Scientist: An isoleucine near the target's C-terminus sits among aromatic side chains of our starting nanobody. The target is a bacterial GIY-YIG nuclease family protein.

Its sequence is: MSGRGKYCVYLLECCDGSYYCGITTDMEQRLRQHNAGTASRYTRGRTPVSVVTHTPHCFSKGAALQLECAIKKCPRHKKTAAVKAACIQR

The nanobody starts as: EVQLVESGGGLVQTGGSLRLSCTASGSISRFKFMGWYRQVPGTQYELVAGIFNSGFAFYEDSVKGRFTISRDNAKNTLYLQMNSLKPEDTGMYYCAGKREGGSHYSWGQGTQVTVSS

Co-folded model of the target and the binder:
Amino acid sequence: MSGRGKYCVYLLECCDGSYYCGITTDMEQRLRQHNAGTASRYTRGRTPVSVVTHTPHCFSKGAALQLECAIKKCPRHKKTAAVKAACIQR
Amino acid sequence: EVQLVESGGGLVQTGGSLRLSCTASGSISRFKFMGWYRQVPGTQYELVAGIFNSGFAFYEDSVKGRFTISRDNAKNTLYLQMNSLKPEDTGMYYCAGKREGGSHYSWGQGTQVTVSS
């Protein structure tokens, strides 16, 4: 099934300037959930949030979680470039 | 543009091993990210394994523990060691890479992997 159940890894900028990294199968819905305060304890106190960048939806959940973990460990100034580096589409 | 050429695919029985190679026409040290992708015709591409220039590697759920991605900058080659192969691993395998600071990425033409039961 093409595209079904595949995840992207995304980066948000919160109102306080901090970054939040997450995964989702639906970036638009997830962003709405974040700004509604129903997605994450971290972003609930830091809305509004906006999308900095996100990968294509080409990852299994486990692969997306591994990449998310690595990006969370990156210094802030390297996070955007790390997500963008994984943006490969055919 | 850096050209990527895959090799090492073939027919193998379940439980077997293959090692895929992806050789670049230029320096792979400029790729911040490289990955192996696979596709069965009529389906969406999926990432099998990825590796950053830092050496951080990550894997699709069903291959983790069986496949190993690695890169050798001196040989301009990306590898995928594939062990304990299953029929579900059958597909066309592509090497791809994205250079730092660029908006372009390179894709190989692919190498076929067929795993018989």

What does the site look like?

Colleague: All structures and outcomes here come from computation, and none from measurement. Numbering runs sequentially along each chain, with no antibody scheme. That isoleucine, Ile88, lies in the target's tail, against the binder's Phe33, Tyr37, Tyr105 and Trp107. The binder's CDR2 covers a target helix bearing Ala63, Gln66, Leu67 and Ala70, while CDR1 and CDR3 meet another at Ala85.

Scientist: The first step changes the binder's lysine 32 to leucine, in CDR1. How does it fare?

Colleague: It comes out ahead in the prediction and becomes the best design so far. Lys32 touches only the target's Ala85, whereas Leu32 also reaches Ala81. A nonpolar side chain probably suits these alanines better than a charged one. Contacts shift elsewhere too, including the loss of a salt bridge from the binder's Glu46 to the target's Lys6.

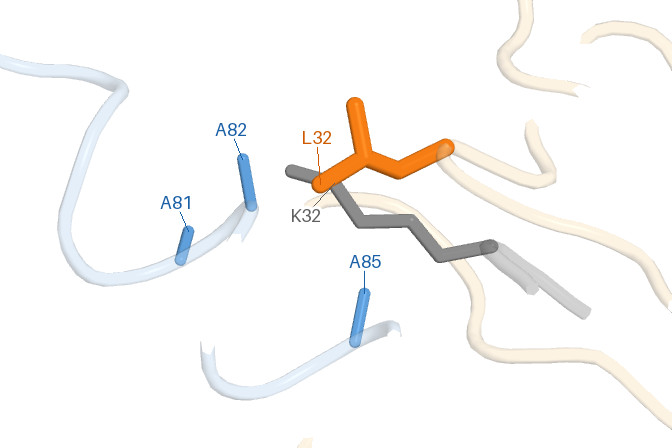
Lysine 32 to leucine beside Ala81, Ala82 and Ala85, with the old side chain gray, the new one orange and the target's residues blue. Dashes in these pictures mark polar contacts in a single prediction; only those that persist from model to model count as bonds in the text.

Scientist: What about phenylalanine 56 to tyrosine, in CDR2?

Colleague: That falls far behind in the prediction, so Phe56 stays. Its ring rests on the target's Gln66, Cys69 and Ala70, but the tyrosine variant cannot be placed on the target with confidence. The contacts don't explain why one added hydroxyl matters so much.

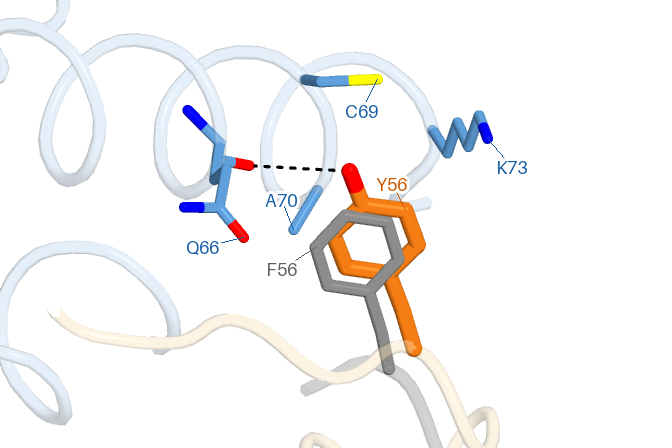
Phenylalanine 56 to tyrosine near the target's Gln66, Cys69, Ala70 and Lys73.

Scientist: And phenylalanine 52 to isoleucine and phenylalanine 58 to valine in CDR2, with tyrosine 105 to leucine in CDR3?

Colleague: The trio comes out far behind and is dropped. In the best design so far, Phe52 covers the target's Leu67, Ala70 and Ala82, Phe58 covers Gln66 and Leu67, and Tyr105 lies against Ala85 and Ile88. The variant has no reliable predicted arrangement. Shrinking all three may leave too little surface in contact, but no single edit can be blamed.

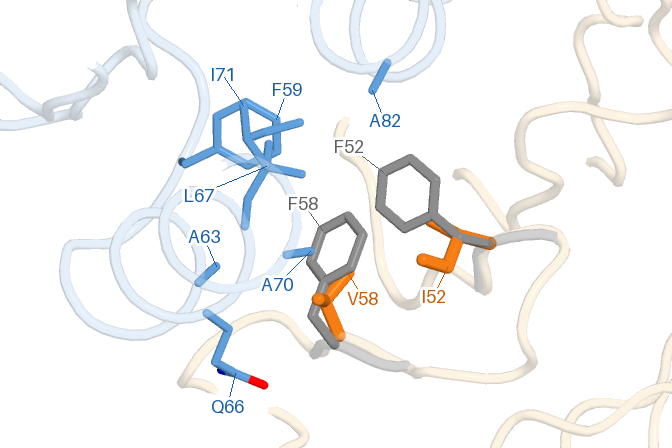
Phenylalanine 58 to valine and phenylalanine 52 to isoleucine, laid onto the earlier design's pose near the target's Gln66, Leu67, Ala70 and Ala82.

Scientist: Next come phenylalanine 52 to tyrosine, phenylalanine 58 to methionine and, in CDR3, lysine 98 to serine.

Colleague: The prediction puts this far ahead, and all three carry forward. Tyr52 keeps the ring's contacts and adds a hydrogen bond to the backbone of the target's Ala82. Met58 retains Gln66 and Leu67 and reaches Ala63. Ser98 touches the target's Ile88 as well as Ala85, where the lysine meets only Ala85. An anchored hydroxyl and closer packing could each help, so the credit belongs to the set.

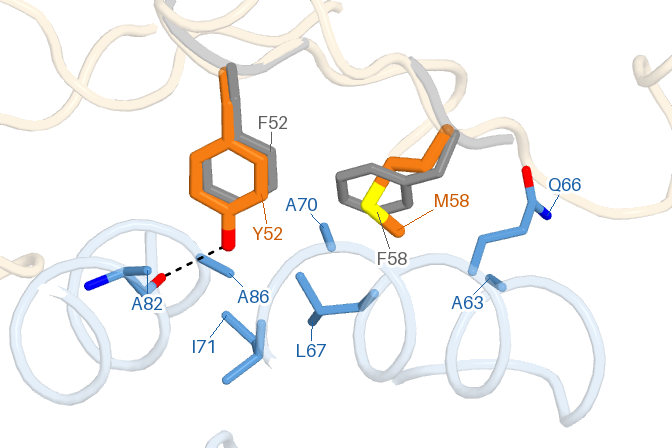
Phenylalanine 52 to tyrosine and phenylalanine 58 to methionine beside the target's Ala63, Gln66, Leu67, Ala70 and Ala82.

Scientist: What happens with phenylalanine 33 to isoleucine in CDR1, methionine 58 to valine, and glycine 102 to tyrosine in CDR3?

Colleague: They land far behind in the prediction, and none is kept. Phe33 spans the target's Ala85, Ala86 and Ile88, while Ile33 reaches only Ala85. The binder's Ala96 and Ser98 also lose Ile88. Gly102's backbone hydrogen bond to the target's Lys84 disappears, and Tyr102 finds no lasting partner. Val58 keeps methionine's contacts, so I suspect the other edits, though they aren't separated.

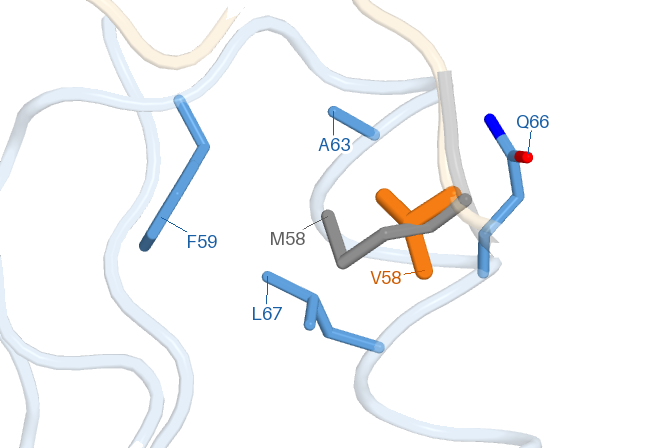
Methionine 58 to valine near the target's Phe59, Ala63, Gln66 and Leu67.

Scientist: And methionine 58 to isoleucine alone?

Colleague: Isoleucine comes out ahead, giving a new best design so far. It touches the same target residues, Ala63, Gln66 and Leu67, while the binder's Phe56 loses Gln66, so the contacts don't account for the gain. Perhaps a stiffer, branched side chain fits this shallow helical surface more snugly.

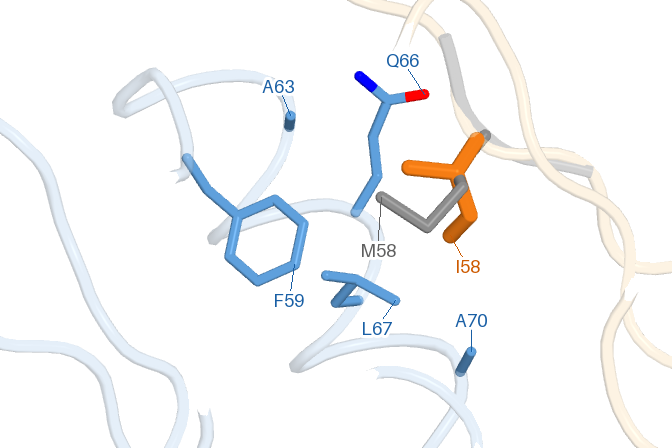
Methionine 58 to isoleucine against the target's Ala63, Gln66 and Leu67.

Scientist: How does leucine 32 to proline do?

Colleague: It draws level in the prediction, and Leu32 remains. Proline keeps the target's Ala85 but loses Ala81, and CDR2 gives up some helix contacts. Meanwhile the binder's Glu46 regains its salt bridge to the target's Lys6, and the binder's Leu47 forms a backbone hydrogen bond with the target's Cys58. These changes may offset each other.

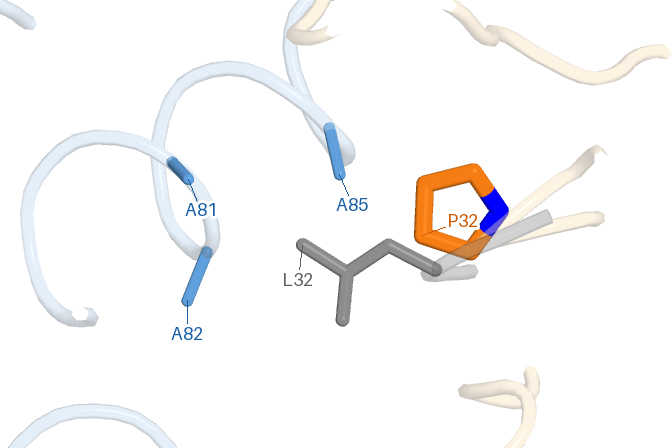
Leucine 32 to proline by the target's Ala81, Ala82 and Ala85.

Scientist: What of arginine 99 to lysine, in CDR3?

Colleague: The prediction is essentially unchanged, so the edit is left out. Arg99 only grazes the target's Ala85, and Lys99 makes no consistent contact. Exchanging positive side chains at the rim probably alters little.

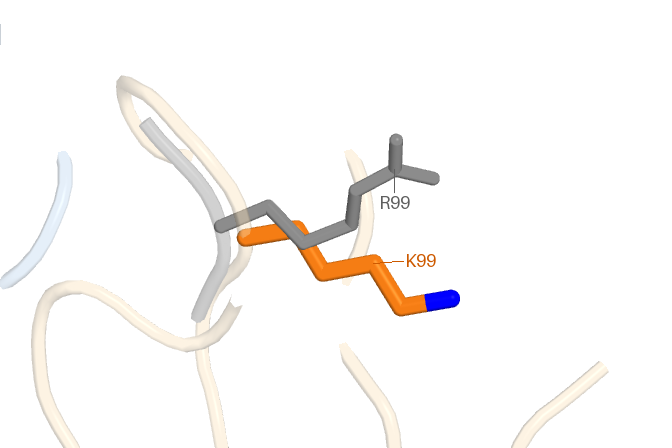
Arginine 99 to lysine, with no target residue close enough to be drawn.

Scientist: Then alanine 57 to proline, in CDR2?

Colleague: It comes out neither ahead nor behind, and Ala57 stays. Both residues just brush the target's Gln66. The binder's backbone seems to accept proline's constraint here without gaining from it.

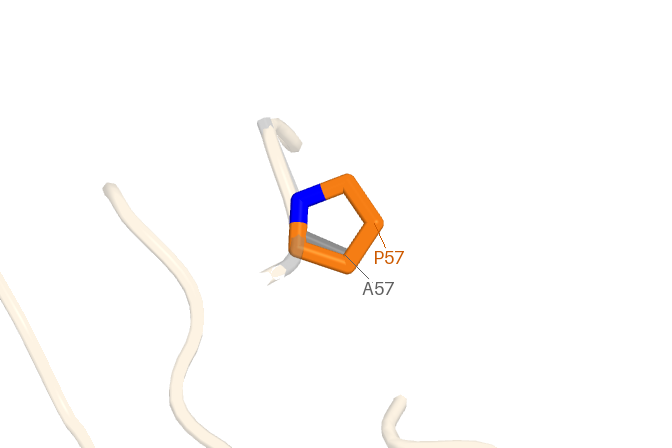
Alanine 57 to proline, with no target residue near enough to show.

Scientist: This step combines tyrosine 52 to methionine, isoleucine 58 to asparagine and, in CDR3, alanine 96 to valine.

Colleague: The combination trails far behind in the prediction and is discarded. No trustworthy complex emerges, so only the old contacts can guide us. Methionine cannot supply Tyr52's hydrogen bond to the target's Ala82, asparagine puts a polar group where Ile58 meets the target's Leu67, and valine adds bulk where Ala96 already touches the target's Ile88. Any of these might be responsible.

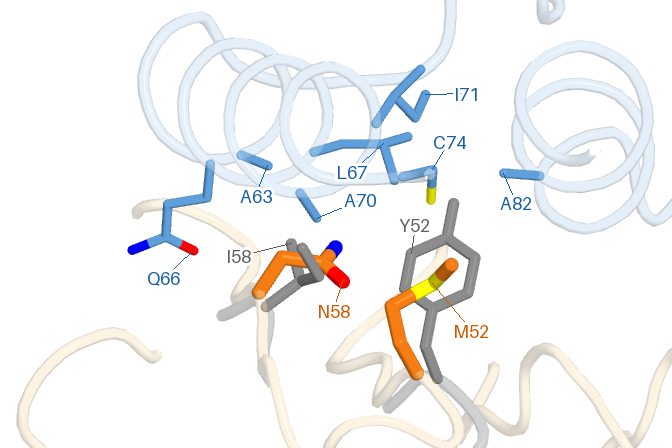
Tyrosine 52 to methionine and isoleucine 58 to asparagine near the target's Ala63, Gln66, Leu67, Ala70 and Ala82.

Scientist: How about tyrosine 105 to arginine?

Colleague: The two are about even in the prediction, and Tyr105 is retained. Tyrosine lies against the target's Ile88 and Gln89 and hydrogen-bonds to the Gln89 backbone. Arginine keeps only Ile88, and the binder's Trp107 loses its own bond to that backbone. Those bonds apparently contribute little.

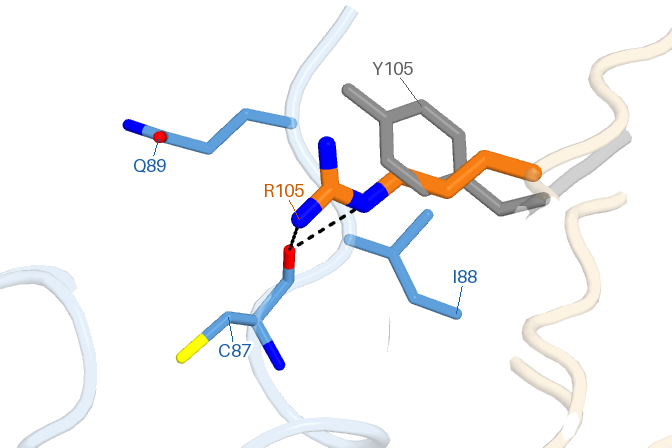
Tyrosine 105 to arginine beside the target's Cys87, Ile88 and Gln89.

Scientist: And phenylalanine 56 to tyrosine, with tyrosine 59 to glutamine in CDR2 and tyrosine 105 to threonine?

Colleague: Together they come out level, so the best design so far stands. Tyr56 keeps the target's Cys69, Ala70 and Lys73 and adds a hydrogen bond to the Gln66 backbone. The binder's Gln59 preserves a backbone bond to the target's Gln66, while Thr105 has no stable contact. Gains and losses may cancel. Since Tyr56 alone falls far behind in an earlier design, its effect seems to depend on the surrounding sequence.

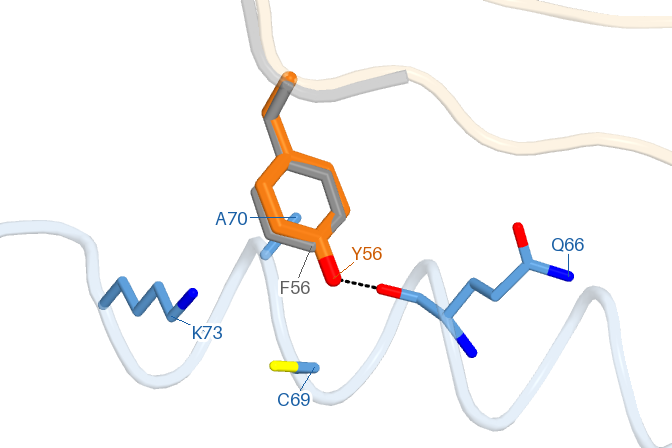
Phenylalanine 56 to tyrosine alongside the target's Gln66, Cys69, Ala70 and Lys73.

Scientist: What does the binder's tyrosine 59 to phenylalanine do?

Colleague: It makes no real difference to the prediction and isn't adopted. This position hydrogen-bonds to the target's Gln66 through its own backbone, which probably explains why tyrosine, phenylalanine and glutamine all keep the contact.

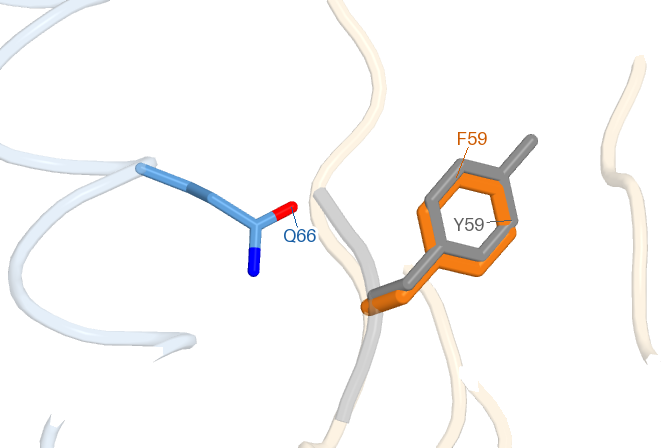
Tyrosine 59 to phenylalanine near the target's Gln66.

Scientist: And glycine 102 to glutamate?

Colleague: The prediction is a tie, and glycine stays. In the best design so far, Gly102 merely skims the target's Lys84 and Ala85. Glutamate forms no persistent contact, so the added charge gains no salt bridge with that lysine.

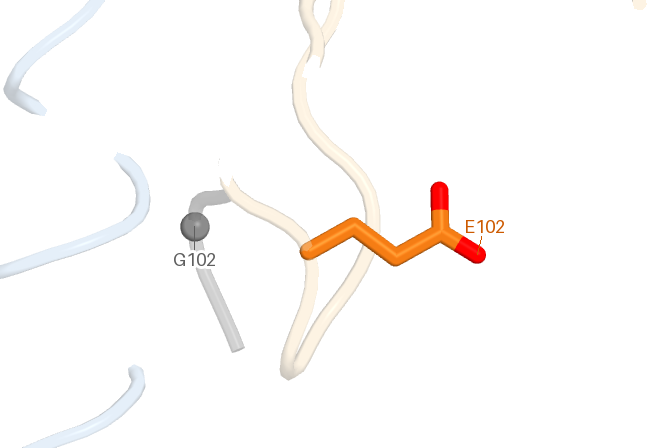
Glycine 102 to glutamate, with the old binder laid onto the new pose and no target residue close enough to be drawn.

Scientist: What about isoleucine 58 to phenylalanine?

Colleague: Restoring the starting residue comes out behind, so Ile58 is kept. The ring holds the target's Gln66 and Leu67 but trades Ala63 for the target's Phe59, and the binder's Phe56 shifts from the target's Lys73 to Gln66. The bulkier ring may seat CDR2 less well on the helix.

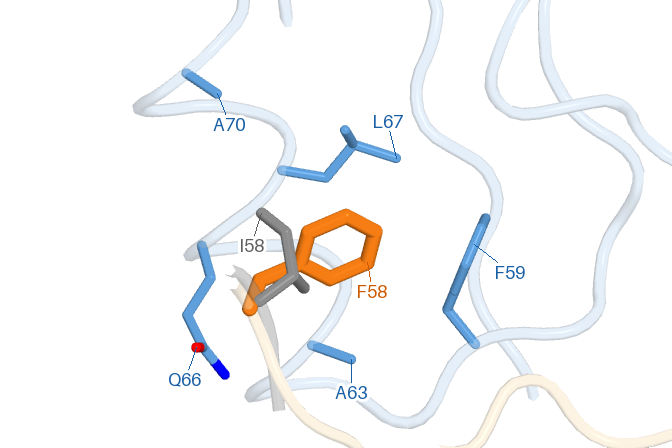
Isoleucine 58 to phenylalanine among the target's Phe59, Ala63, Gln66 and Leu67.

Scientist: And phenylalanine 33 to arginine?

Colleague: Arginine ends up far behind in the prediction and is set aside. It still touches the target's Ala85 and Ala86 and hydrogen-bonds to the Ala86 backbone, but it loses Ile88, as Ile33 does. The binder's Ser98 also loses its bond to the target's Ala85 backbone. New hydrogen bonds elsewhere don't make up the difference, which suggests that this nonpolar patch needs the ring's cover.

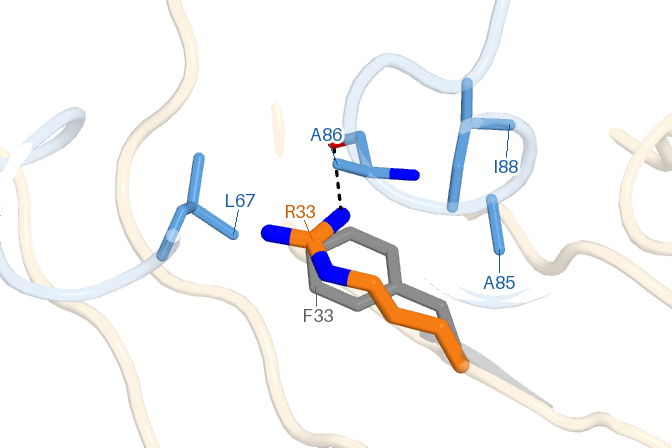
Phenylalanine 33 to arginine by the target's Leu67, Ala85, Ala86 and Ile88.

Scientist: Which design is best overall?

Colleague: The one carrying lysine 32 to leucine, phenylalanine 52 to tyrosine, phenylalanine 58 to isoleucine and lysine 98 to serine. It comes out far ahead of the start, with a confidently predicted interface.

Its sequence is: EVQLVESGGGLVQTGGSLRLSCTASGSISRFLFMGWYRQVPGTQYELVAGIYNSGFAIYEDSVKGRFTISRDNAKNTLYLQMNSLKPEDTGMYYCAGSREGGSHYSWGQGTQVTVSS

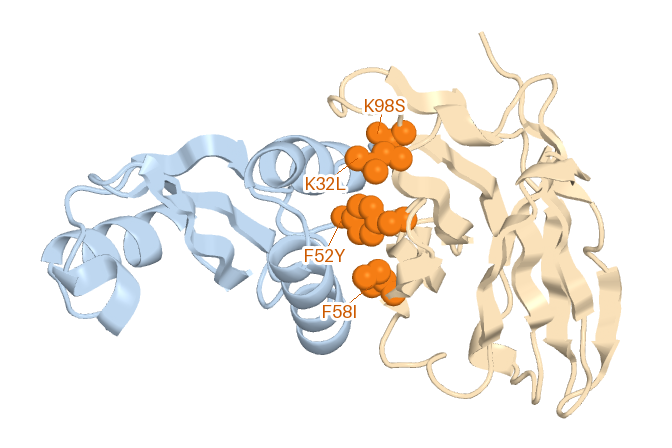
The whole final complex, with the target pale blue, the binder pale orange and side chains that differ from the start as orange spheres.

Scientist: So what does this target want from a binder?

Colleague: The predictions favor nonpolar cover, with hydrogen bonds to backbone alongside it. That means Phe33 over the target's Ala85, Ala86 and Ile88, Leu32 by its Ala81 and Ala85, and Ile58 on its Ala63, Gln66 and Leu67. They also favor Tyr52, bonding to the target's Ala82, and a small Ser98 by its Ile88, though that support comes from a combined step. The binder's Phe56 covers the target's Cys69, Ala70 and Lys73, while framework aromatics, including Tyr37 and Trp107, hold the tail but go untested.

The binder's positions 57, 59, 99, 102 and 105 tolerate some substitutions without predicted gain. The predictions argue against arginine at 33, lysine at 32, phenylalanine at 58 and stripping several aromatic rings at once, and they make tyrosine at 56 a risk.